The surface this binder covers is a patchwork of short helices, strands and loops, presenting both hydrophobic side chains and exposed backbone. It belongs to a PemK/MazF family toxin from a type II toxin-antitoxin system of Cyanophyceae.

Target sequence: MSDFPQQGTIYLAKALKQAGDTKKRPVLIVSVDIRNRYASTVLVVPFSSDIVASAGNPCRILVPAGTGGLEKDSVTMGDLITTVQKSYLERGPYGSIDSQLLQQVLQGVQIAMGIYE

Starting sequence of the 82-residue minibinder: MTFEEVKKLLVEILEKFGIPPEEIGEWFLEALEEFGEKDPKFLEAMKKIVEKYKKKGKVDSKTFFDFAKEVQNLWLEYFRSR

This is the structural model for those sequences.
């Protein structure tokens, strides 16, 4: 019963032009919860089911079907991280991912920014 | 020449999966060349993954996902250990 989108949860979002698609798309909330609670926006990483186009890209993390309620094998596209208005998110989380997978997704975002650990 | 050897092996395994090499990851080959020239051990590790999956002989979607996941894990370990 969260009043705000929590980090690690998946929402269906209205079309994200940065992902090159006019359709609704699953997105992963990656911004920290203190920001998620009080700001009008969140930072998200979009999913894609086109795993061939993303395979081998170190910024993009493969997730098997069933992860977080996703029906298909998918990738998170950390190099396409973007800001969305909370009003663009459909009500209620679509699902969530565990902390290990979240850390890998965040590493993909860091790689896209040249931050290596 | 080491990058070219690994590239050839990658093209061959992608062809077995029915995937033209231009359809895989937007800058994968460019990144492989750049980082492989800096670290031959990275290229050797990639070669071992390709050879492993060539020996399996299966070309179904599950095997491709497993192959792609091993490639992903190699990238993550390379950047973590840099």
């Amino acid at each position: 019963m969260s009043d705000f989108p929590q980090q690690g949860t998946i929402y269906l979002a209205k079309a994200l032009k940065q992902a090159g698609d006019t359709k609704k798309r699953p997105v992963l909330i990656v911004s920290v919860d203190i920001r998620n609670r009080y700001a009008s926006t969140v930072l998200v990483v979009p999913f894609s089911s086109d795993i061939v186009a993303s395979a081998g890209n170190p910024c993009r993390i493969l997730v098997p079907a069933g992860t977080g309620g996703l029906e298909k094998d998918s990738v998170t596209m950390g190099d396409l991280i973007t800001t969305v208005q909370k009003s663009y998110l459909e009500r209620g989380p679509y699902g969530s991912i565990d902390s290990q997978l979240l850390q890998q997704v965040l590493q993909g975002v860091q790689i896209a920014m040249g931050i290596y650990e | 020449m080491t990058f070219e050897e690994v590239k050839k092996l990658l093209v061959e395994i992608l062809e077995k999966f029915g995937i033209p090499p231009e359809e895989i990851g937007e800058w994968f080959l460019e990144a492989l060349e750049e980082f492989g020239e800096k670290d031959p051990k990275f290229l050797e590790a990639m070669k071992k993954i390709v050879e492993k999956y060539k020996k399996k002989g299966k070309v179904d979607s599950k095997t491709f996902f497993d192959f792609a996941k091993e490639v992903q894990n190699l990238w993550l370990e390379y950047f973590r250990s840099r």

All structures here are computed, and every verdict on binding is a prediction drawn from a modeled interface, not a measurement. Each variant makes its substitutions in the binder and is compared with the parent sequence, meaning the best design so far.

## Variant 1

Q: What follows from Ile24Asp in a loop and Phe28Leu in helix 2?

A: The pair is predicted to impair binding. In the parent, Ile24 rests on target Ala55 and Phe28 on target Gly56. The variant has no reliable pose, so the cost cannot be traced to either change.

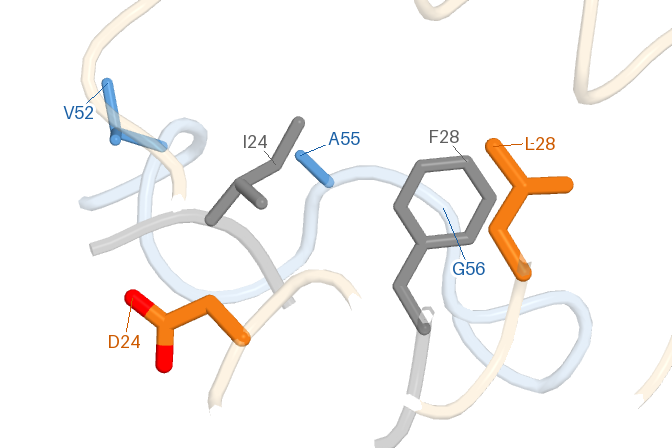
Ile24Asp and Phe28Leu near target Val52, Ala55 and Gly56, with old side chains gray, new ones orange and target residues blue. Here and below, any dashes link polar atoms that lie close in one sampled model; the description keeps to bonds found in a majority of the models.

## Variant 2

Q: How does Phe65Gln in helix 4 fare alongside Arg82Lys at the C-terminus?

A: It is strongly disfavored by the calculation, and no dependable pose emerges. Phe65 lies against target Leu62, Val63, Pro64 and Asp73, while Arg82 only grazes target Tyr116. Replacing the ring with a polar amide is the likelier cause.

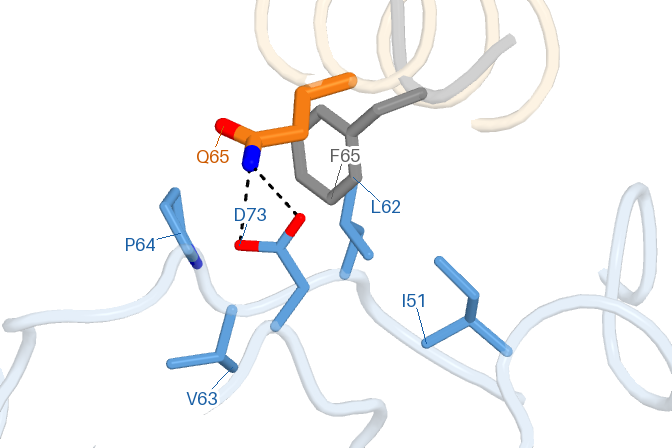
Phe65Gln beside target Ile51, Leu62, Val63, Pro64 and Asp73.

## Variant 3

Q: What do Glu23Ala in a loop and Phe35Val in helix 2 do?

A: They make a far poorer predicted binder, with an uncertain placement. Glu23 only brushes target Val52 and Ala53, and Phe35 hardly reaches target Tyr116. Such faint contacts do not explain the result.

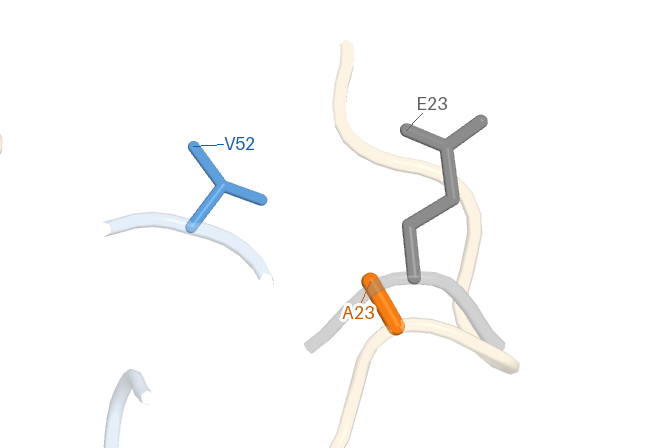
Glu23Ala near target Val52.

## Variant 4

Q: What happens with Lys69Asn in helix 4 and Phe79Tyr in the C-terminal loop?

A: They are predicted to impair binding severely, and the model finds no convincing pose. Lys69 hydrogen-bonds to the backbone of target Leu62, which the shorter asparagine may not reach. Phe79 sits against target Pro58, Ile111 and Tyr116, where an added hydroxyl might also be awkward.

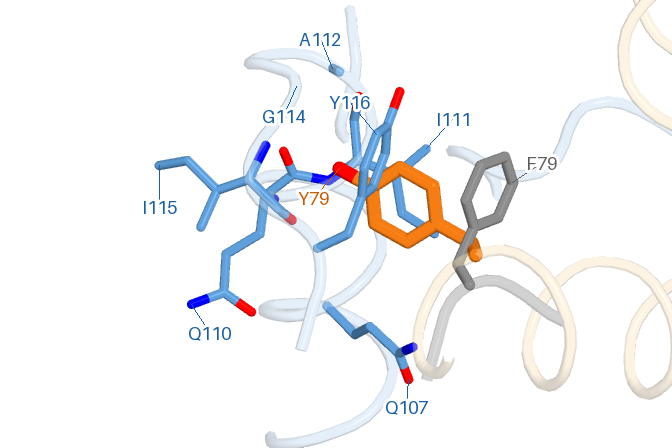
Phe79Tyr among target residues including Gln107, Ile111 and Tyr116.

## Variant 5

Q: How do Glu23Gln and Phe35Met compare with the parent?

A: The calculation disfavors them, though less than the pair in variant 3. Again the pose is uncertain, and the parent's light contacts offer no explanation. These positions might help shape the binder itself.

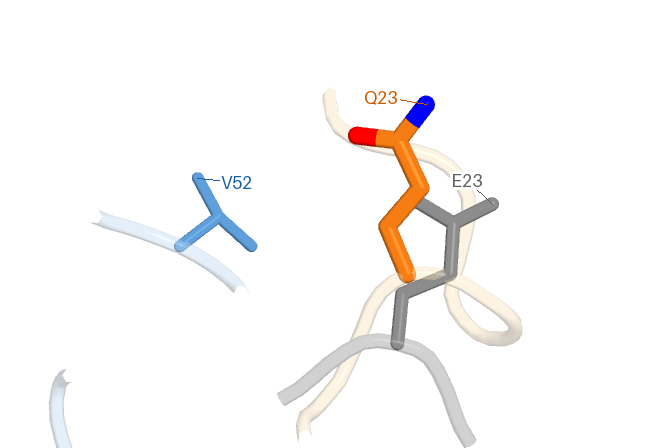
Glu23Gln near target Val52.

## Variant 6

Q: What comes of Glu34Arg in helix 2 with Trp75Gln in helix 4?

A: This is a better predicted binder and becomes the parent sequence. Glu34 has no stable contact, whereas the longer Arg34 lies against target Tyr116 and hydrogen-bonds to it. Gln75 gives up tryptophan's packing on target Pro58 but keeps the bond to the backbone of target Gly56.

Elsewhere, binder Lys69 gains a bond to target Gln104, and binder Gly25 loses its backbone bond to target Ala53. The new reach to Tyr116 plausibly helps, but neither substitution is tested alone.

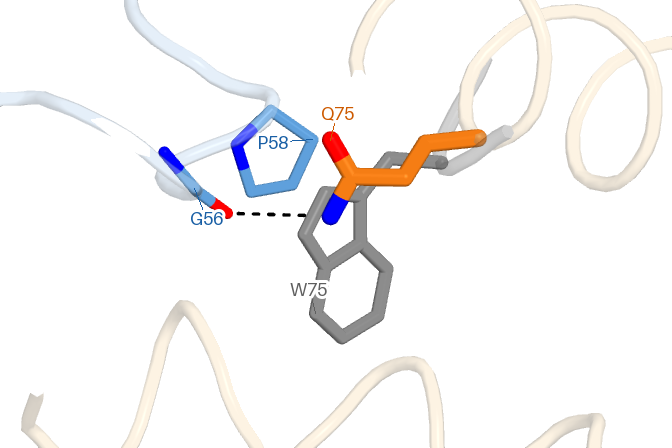
Trp75Gln beside target Gly56 and Pro58.

## Variant 7

Q: What is the effect of Asn73Tyr in helix 4 with Phe79Leu?

A: The variant is heavily disfavored by the calculation. Binder Asn73 hydrogen-bonds to target Gln104, which the tyrosine scarcely touches. Leu79 still meets target Ile111 and Tyr116 but no longer Pro58. Both the lost bond and the reduced packing may contribute.

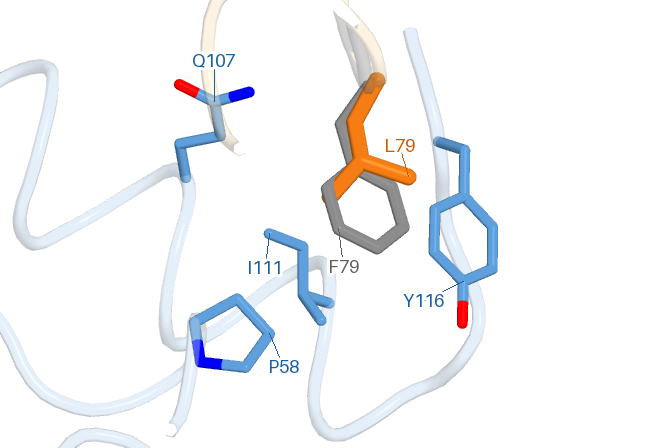
Phe79Leu with target Pro58, Gln107, Ile111 and Tyr116.

## Variant 8

Q: How does Leu76Phe in helix 4 fare with Phe79Ala?

A: The result is a poorer predicted binder. Phe76 contacts target Ile61 and Gln107, but loses leucine's packing on Gln104 and its backbone bond to Gln107. Ala79 appears too small to reach the target, and binder Gln75 loses its bond to target Gly56. A ring at 76 does not seem to replace one at 79.

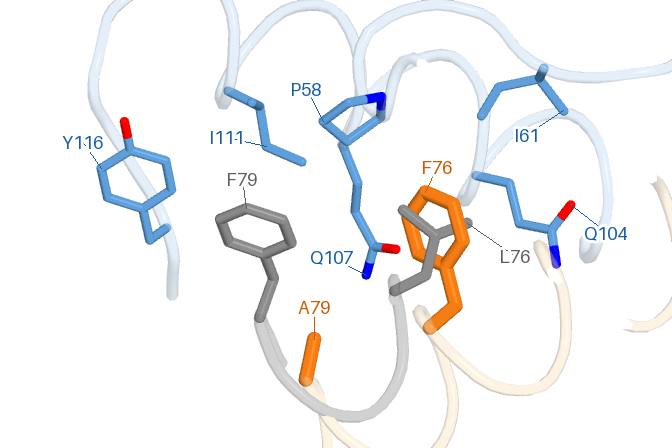
Leu76Phe and Phe79Ala with target Pro58, Ile61, Gln104, Gln107, Ile111 and Tyr116.

## Variant 9

Q: What follows from Gln72Ala in helix 4 and Arg80Met in the C-terminal loop?

A: Together they are predicted to impair binding greatly. Gln72 hydrogen-bonds to the backbone of target Arg60 and Leu62 and lies against Ile61 and Leu62, while alanine merely skims Leu62. Binder Lys69 and Asn73 also lose their hydrogen bonds.

Met80 packs on target Gln107, Gln110 and Ile111, more than arginine does, yet this apparently cannot offset the lost polar network.

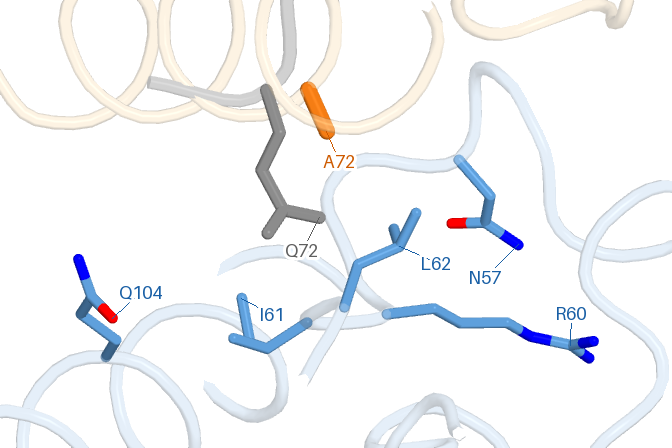
Gln72Ala beside target Arg60, Ile61, Leu62 and Gln104.

## Variant 10

Q: What do Ala68Leu and Gln72Tyr, both in helix 4, do?

A: They give a much poorer predicted binder with no trustworthy pose. Ala68 lightly touches target Leu62, so leucine may crowd that spot. Tyrosine probably cannot reproduce the backbone bonds of the glutamine amide, which both donates and accepts.

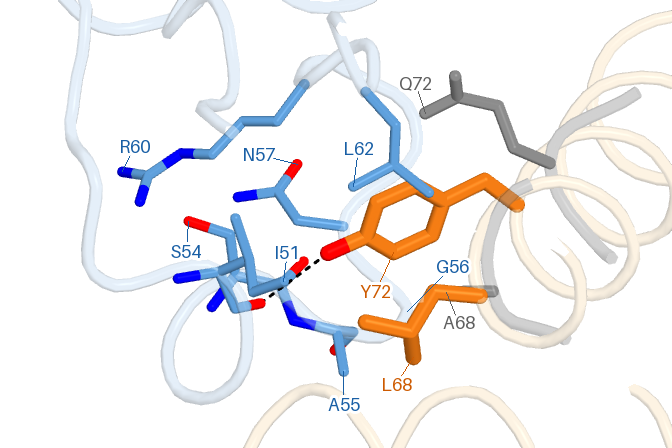
Gln72Tyr and Ala68Leu near target Ile51, Asn57, Arg60 and Leu62.

## Variant 11

Q: How does the calculation treat Phe28Tyr with Phe79Trp?

A: Predicted binding is essentially unchanged, and the parent stays. Tyr28 still covers target Ala55 and Gly56, and Trp79 still meets target Pro58, Ile111 and Tyr116. Both sites seem to accept these larger rings without a net gain.

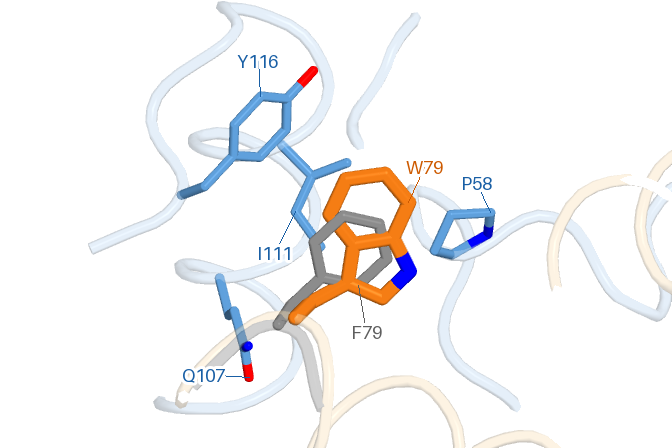
Phe79Trp with target Pro58, Gln107, Ile111 and Tyr116.

## Variant 12

Q: What happens with Arg34Met and Leu76Tyr?

A: The pair is disfavored by the calculation. Met34 loses arginine's bond and packing with target Tyr116. Tyr76 stays against target Gln104 and Gln107 but, like Phe76 earlier, lacks the backbone bond to Gln107, suggesting that a ring shifts the helix. Binder Phe64 also slips off target Ile51.

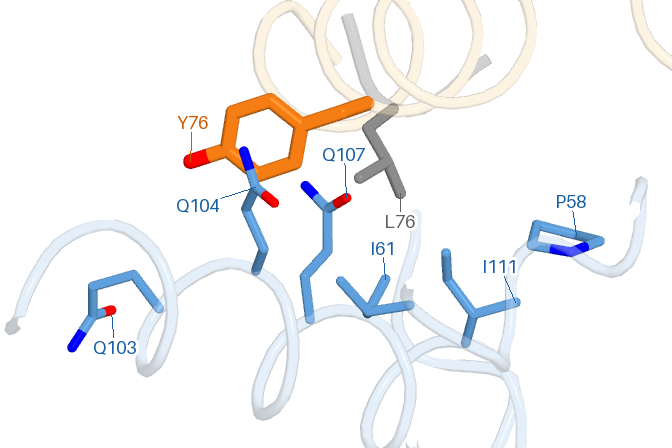
Leu76Tyr near target Ile61, Gln104, Gln107 and Ile111.

## Variant 13

Q: How do Gln72Gly and Gln75Met fare?

A: They are predicted to impair binding sharply, leaving no reliable pose. The side chains that bond to the backbone of target Gly56, Arg60 and Leu62 are both gone. Glycine may also loosen helix 4.

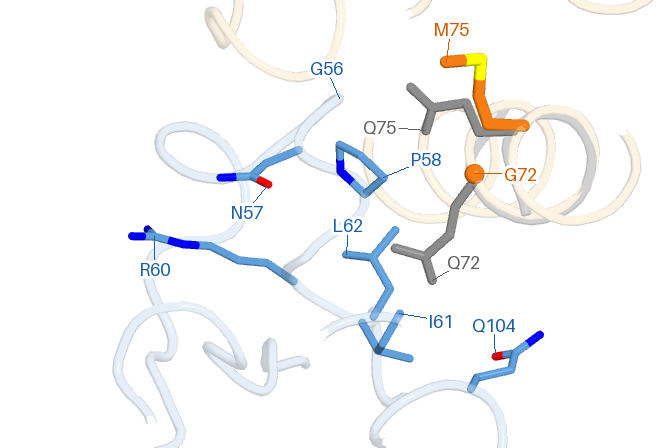
Gln72Gly and Gln75Met beside target Gly56, Pro58, Arg60 and Leu62.

## Variant 14

Q: What comes of Lys16Met in helix 1 with Trp27Asn in helix 2?

A: The calculation favors this variant, which becomes the parent sequence. Trp27 rests on target Asn57. The smaller Asn27 keeps that contact, adds Gly56 and hydrogen-bonds to the backbone of Ala55, while binder Ile24 gains packing on target Val52.

Position 16 has no lasting target contact in either form. An amide that suits the exposed loop backbone is therefore the likelier explanation, though it is not isolated.

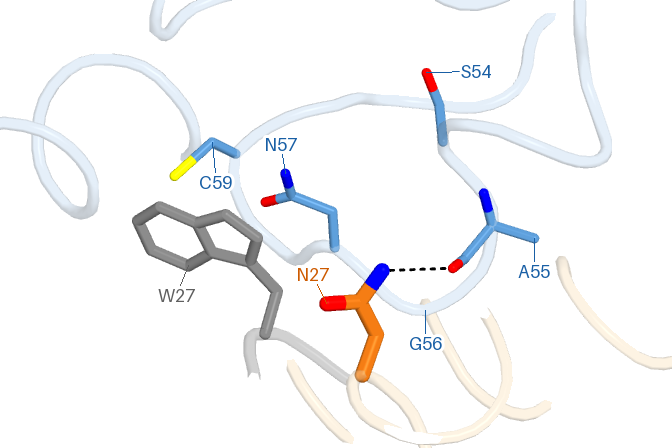
Trp27Asn beside target Ala55, Gly56 and Asn57.

## Variant 15

Q: What is the effect of Phe28Ser with Gln72Leu?

A: This is a far poorer predicted binder, and its pose is unresolved. Serine removes the ring that covers target Ala55 and Gly56. Leucine is close to glutamine in size but cannot bond to the backbone of target Arg60 and Leu62. Either loss could be costly.

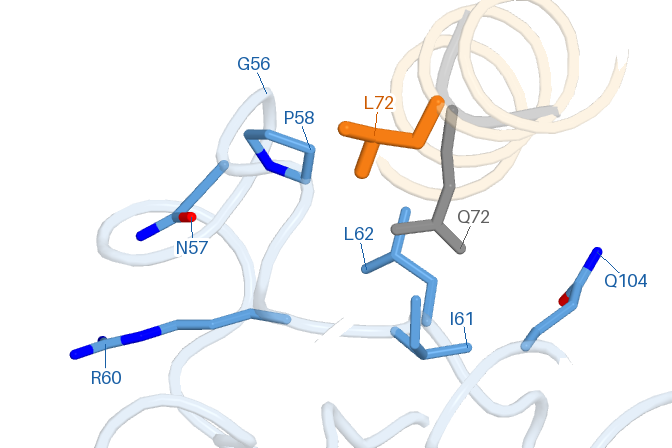
Gln72Leu beside target Arg60, Ile61 and Leu62.

## Variant 16

Q: How does Arg34Ser fare with Phe65Leu?

A: The calculation strongly disfavors the pair and cannot place it convincingly. In this parent, Arg34 only skims target Tyr116, whereas Phe65 spans target Ile51, Leu62, Val63, Pro64 and Asp73. Read with variant 2, this suggests that position 65 needs a broad ring as well as hydrophobicity.

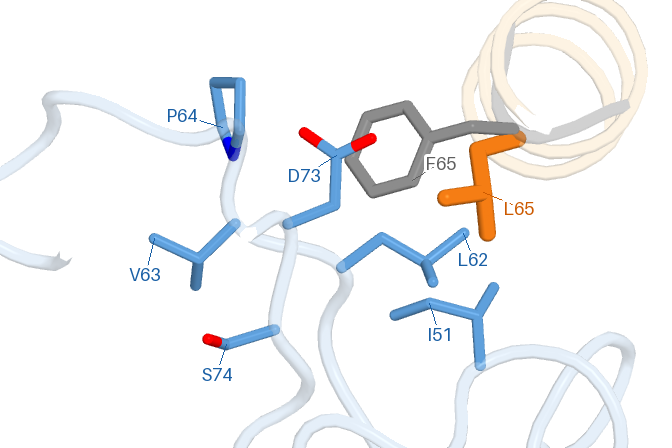
Phe65Leu among target Ile51, Leu62, Val63, Pro64 and Asp73.

## Variant 17

Q: What follows from Ile24Asp with Ser81Met in the C-terminal loop?

A: They are predicted to improve binding and are carried into the parent sequence. Ser81 makes no stable contact, but the long, flexible Met81 lies across target Gln107, Gln110, Ile111 and Tyr116. Binder Arg80 trades its bond with target Gln107 for a backbone bond with Glu117, and binder Gln75 gains packing on target Pro58.

Asp24 keeps contact with target Val52 but loses Ala53. Since it also appears in the disfavored variant 1, Met81 is the more plausible source of the gain.

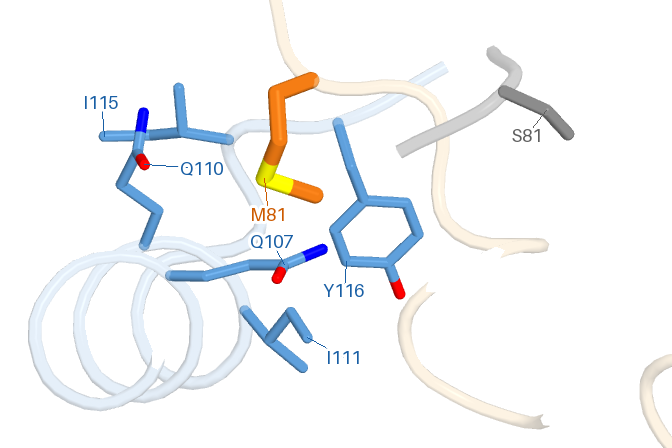
Ser81Met with target Gln107, Gln110, Ile111 and Tyr116.

## Variant 18

Q: What do Ile19Phe in a loop and Phe64Tyr in helix 4 do?

A: They yield a much poorer predicted binder. Phe19 touches target Val52, as isoleucine does. Binder Tyr64 keeps target Ala55 but loses Ile51 and Val52, perhaps because its hydroxyl suits that nonpolar patch badly, or because the bulkier Phe19 displaces it.

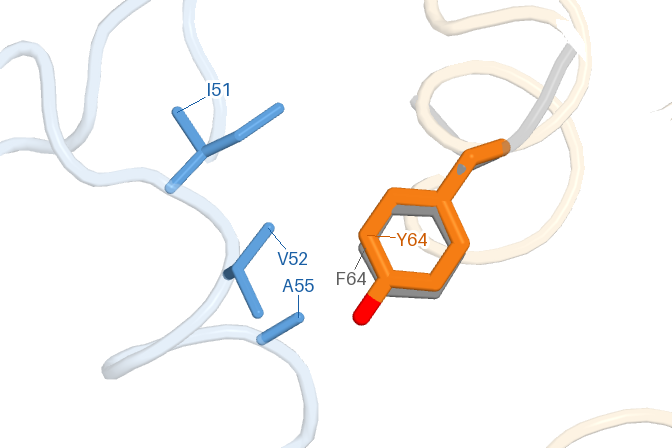
Phe64Tyr beside target Ile51, Val52 and Ala55.

## Variant 19

Q: What happens with Asn27Trp and Met81Ser, which restore the starting residues?

A: The reversal is predicted to impair binding. Trp27 touches target Gly56 and Asn57 but lacks the bond to Ala55, and Ser81 falls out of contact. Binder Gln75 loses target Pro58, and binder Arg80 loses its bond to target Glu117. This supports Asn27 and Met81 as a pair without separating them.

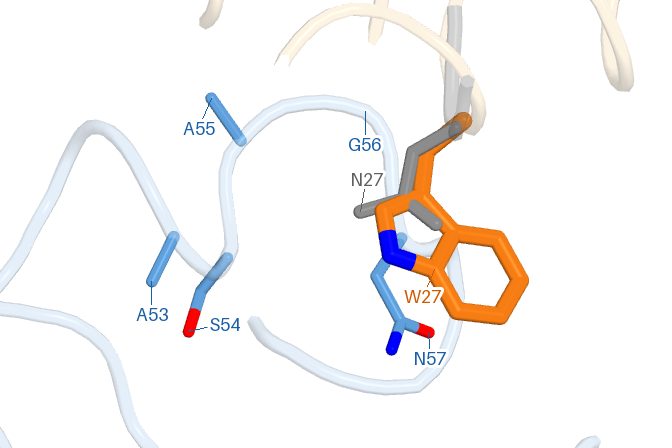
Asn27Trp beside target Ala55, Gly56 and Asn57.

## What this target wants

The best design is variant 17, carrying Lys16Met, Ile24Asp, Trp27Asn, Glu34Arg, Trp75Gln and Ser81Met. It is a far better predicted binder than the start, with a confidently modeled interface.

Final sequence: MTFEEVKKLLVEILEMFGIPPEEDGENFLEALERFGEKDPKFLEAMKKIVEKYKKKGKVDSKTFFDFAKEVQNLQLEYFRMR

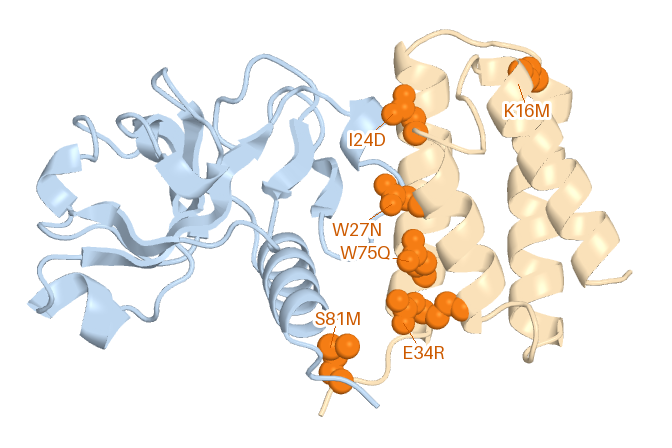
The final complex, with the target pale blue, the binder pale orange and side chains that differ from the start as orange spheres.

Because substitutions come in pairs, lessons about single positions are inferences. The predictions favor amides facing the target's exposed backbone: binder Gln72 at Arg60 and Leu62, Gln75 at Gly56, and Asn27 at Ala55. Binder Lys69 adds bonds to target Leu62 and Gln104, Asn73 to Gln104, and Arg34 to Tyr116.

Around these bonds, the predictions favor hydrophobic cover. Binder Phe64 and Phe65 cover the target patch around Ile51, Val52 and Leu62, and an aromatic ring at 28 lies over target Ala55 and Gly56. Binder Leu76 fits against target Gln104 and Gln107, while phenylalanine or tryptophan at 79 and methionine at 81 meet target Ile111 and Tyr116.

The calculation disfavors every variant that replaces binder Gln72 or Phe65, shrinks the ring at 28 or 79, or puts a ring at 76. Tyrosine at 64 or 73, asparagine at 69, and changes to Glu23 and Phe35 are also best avoided on this evidence.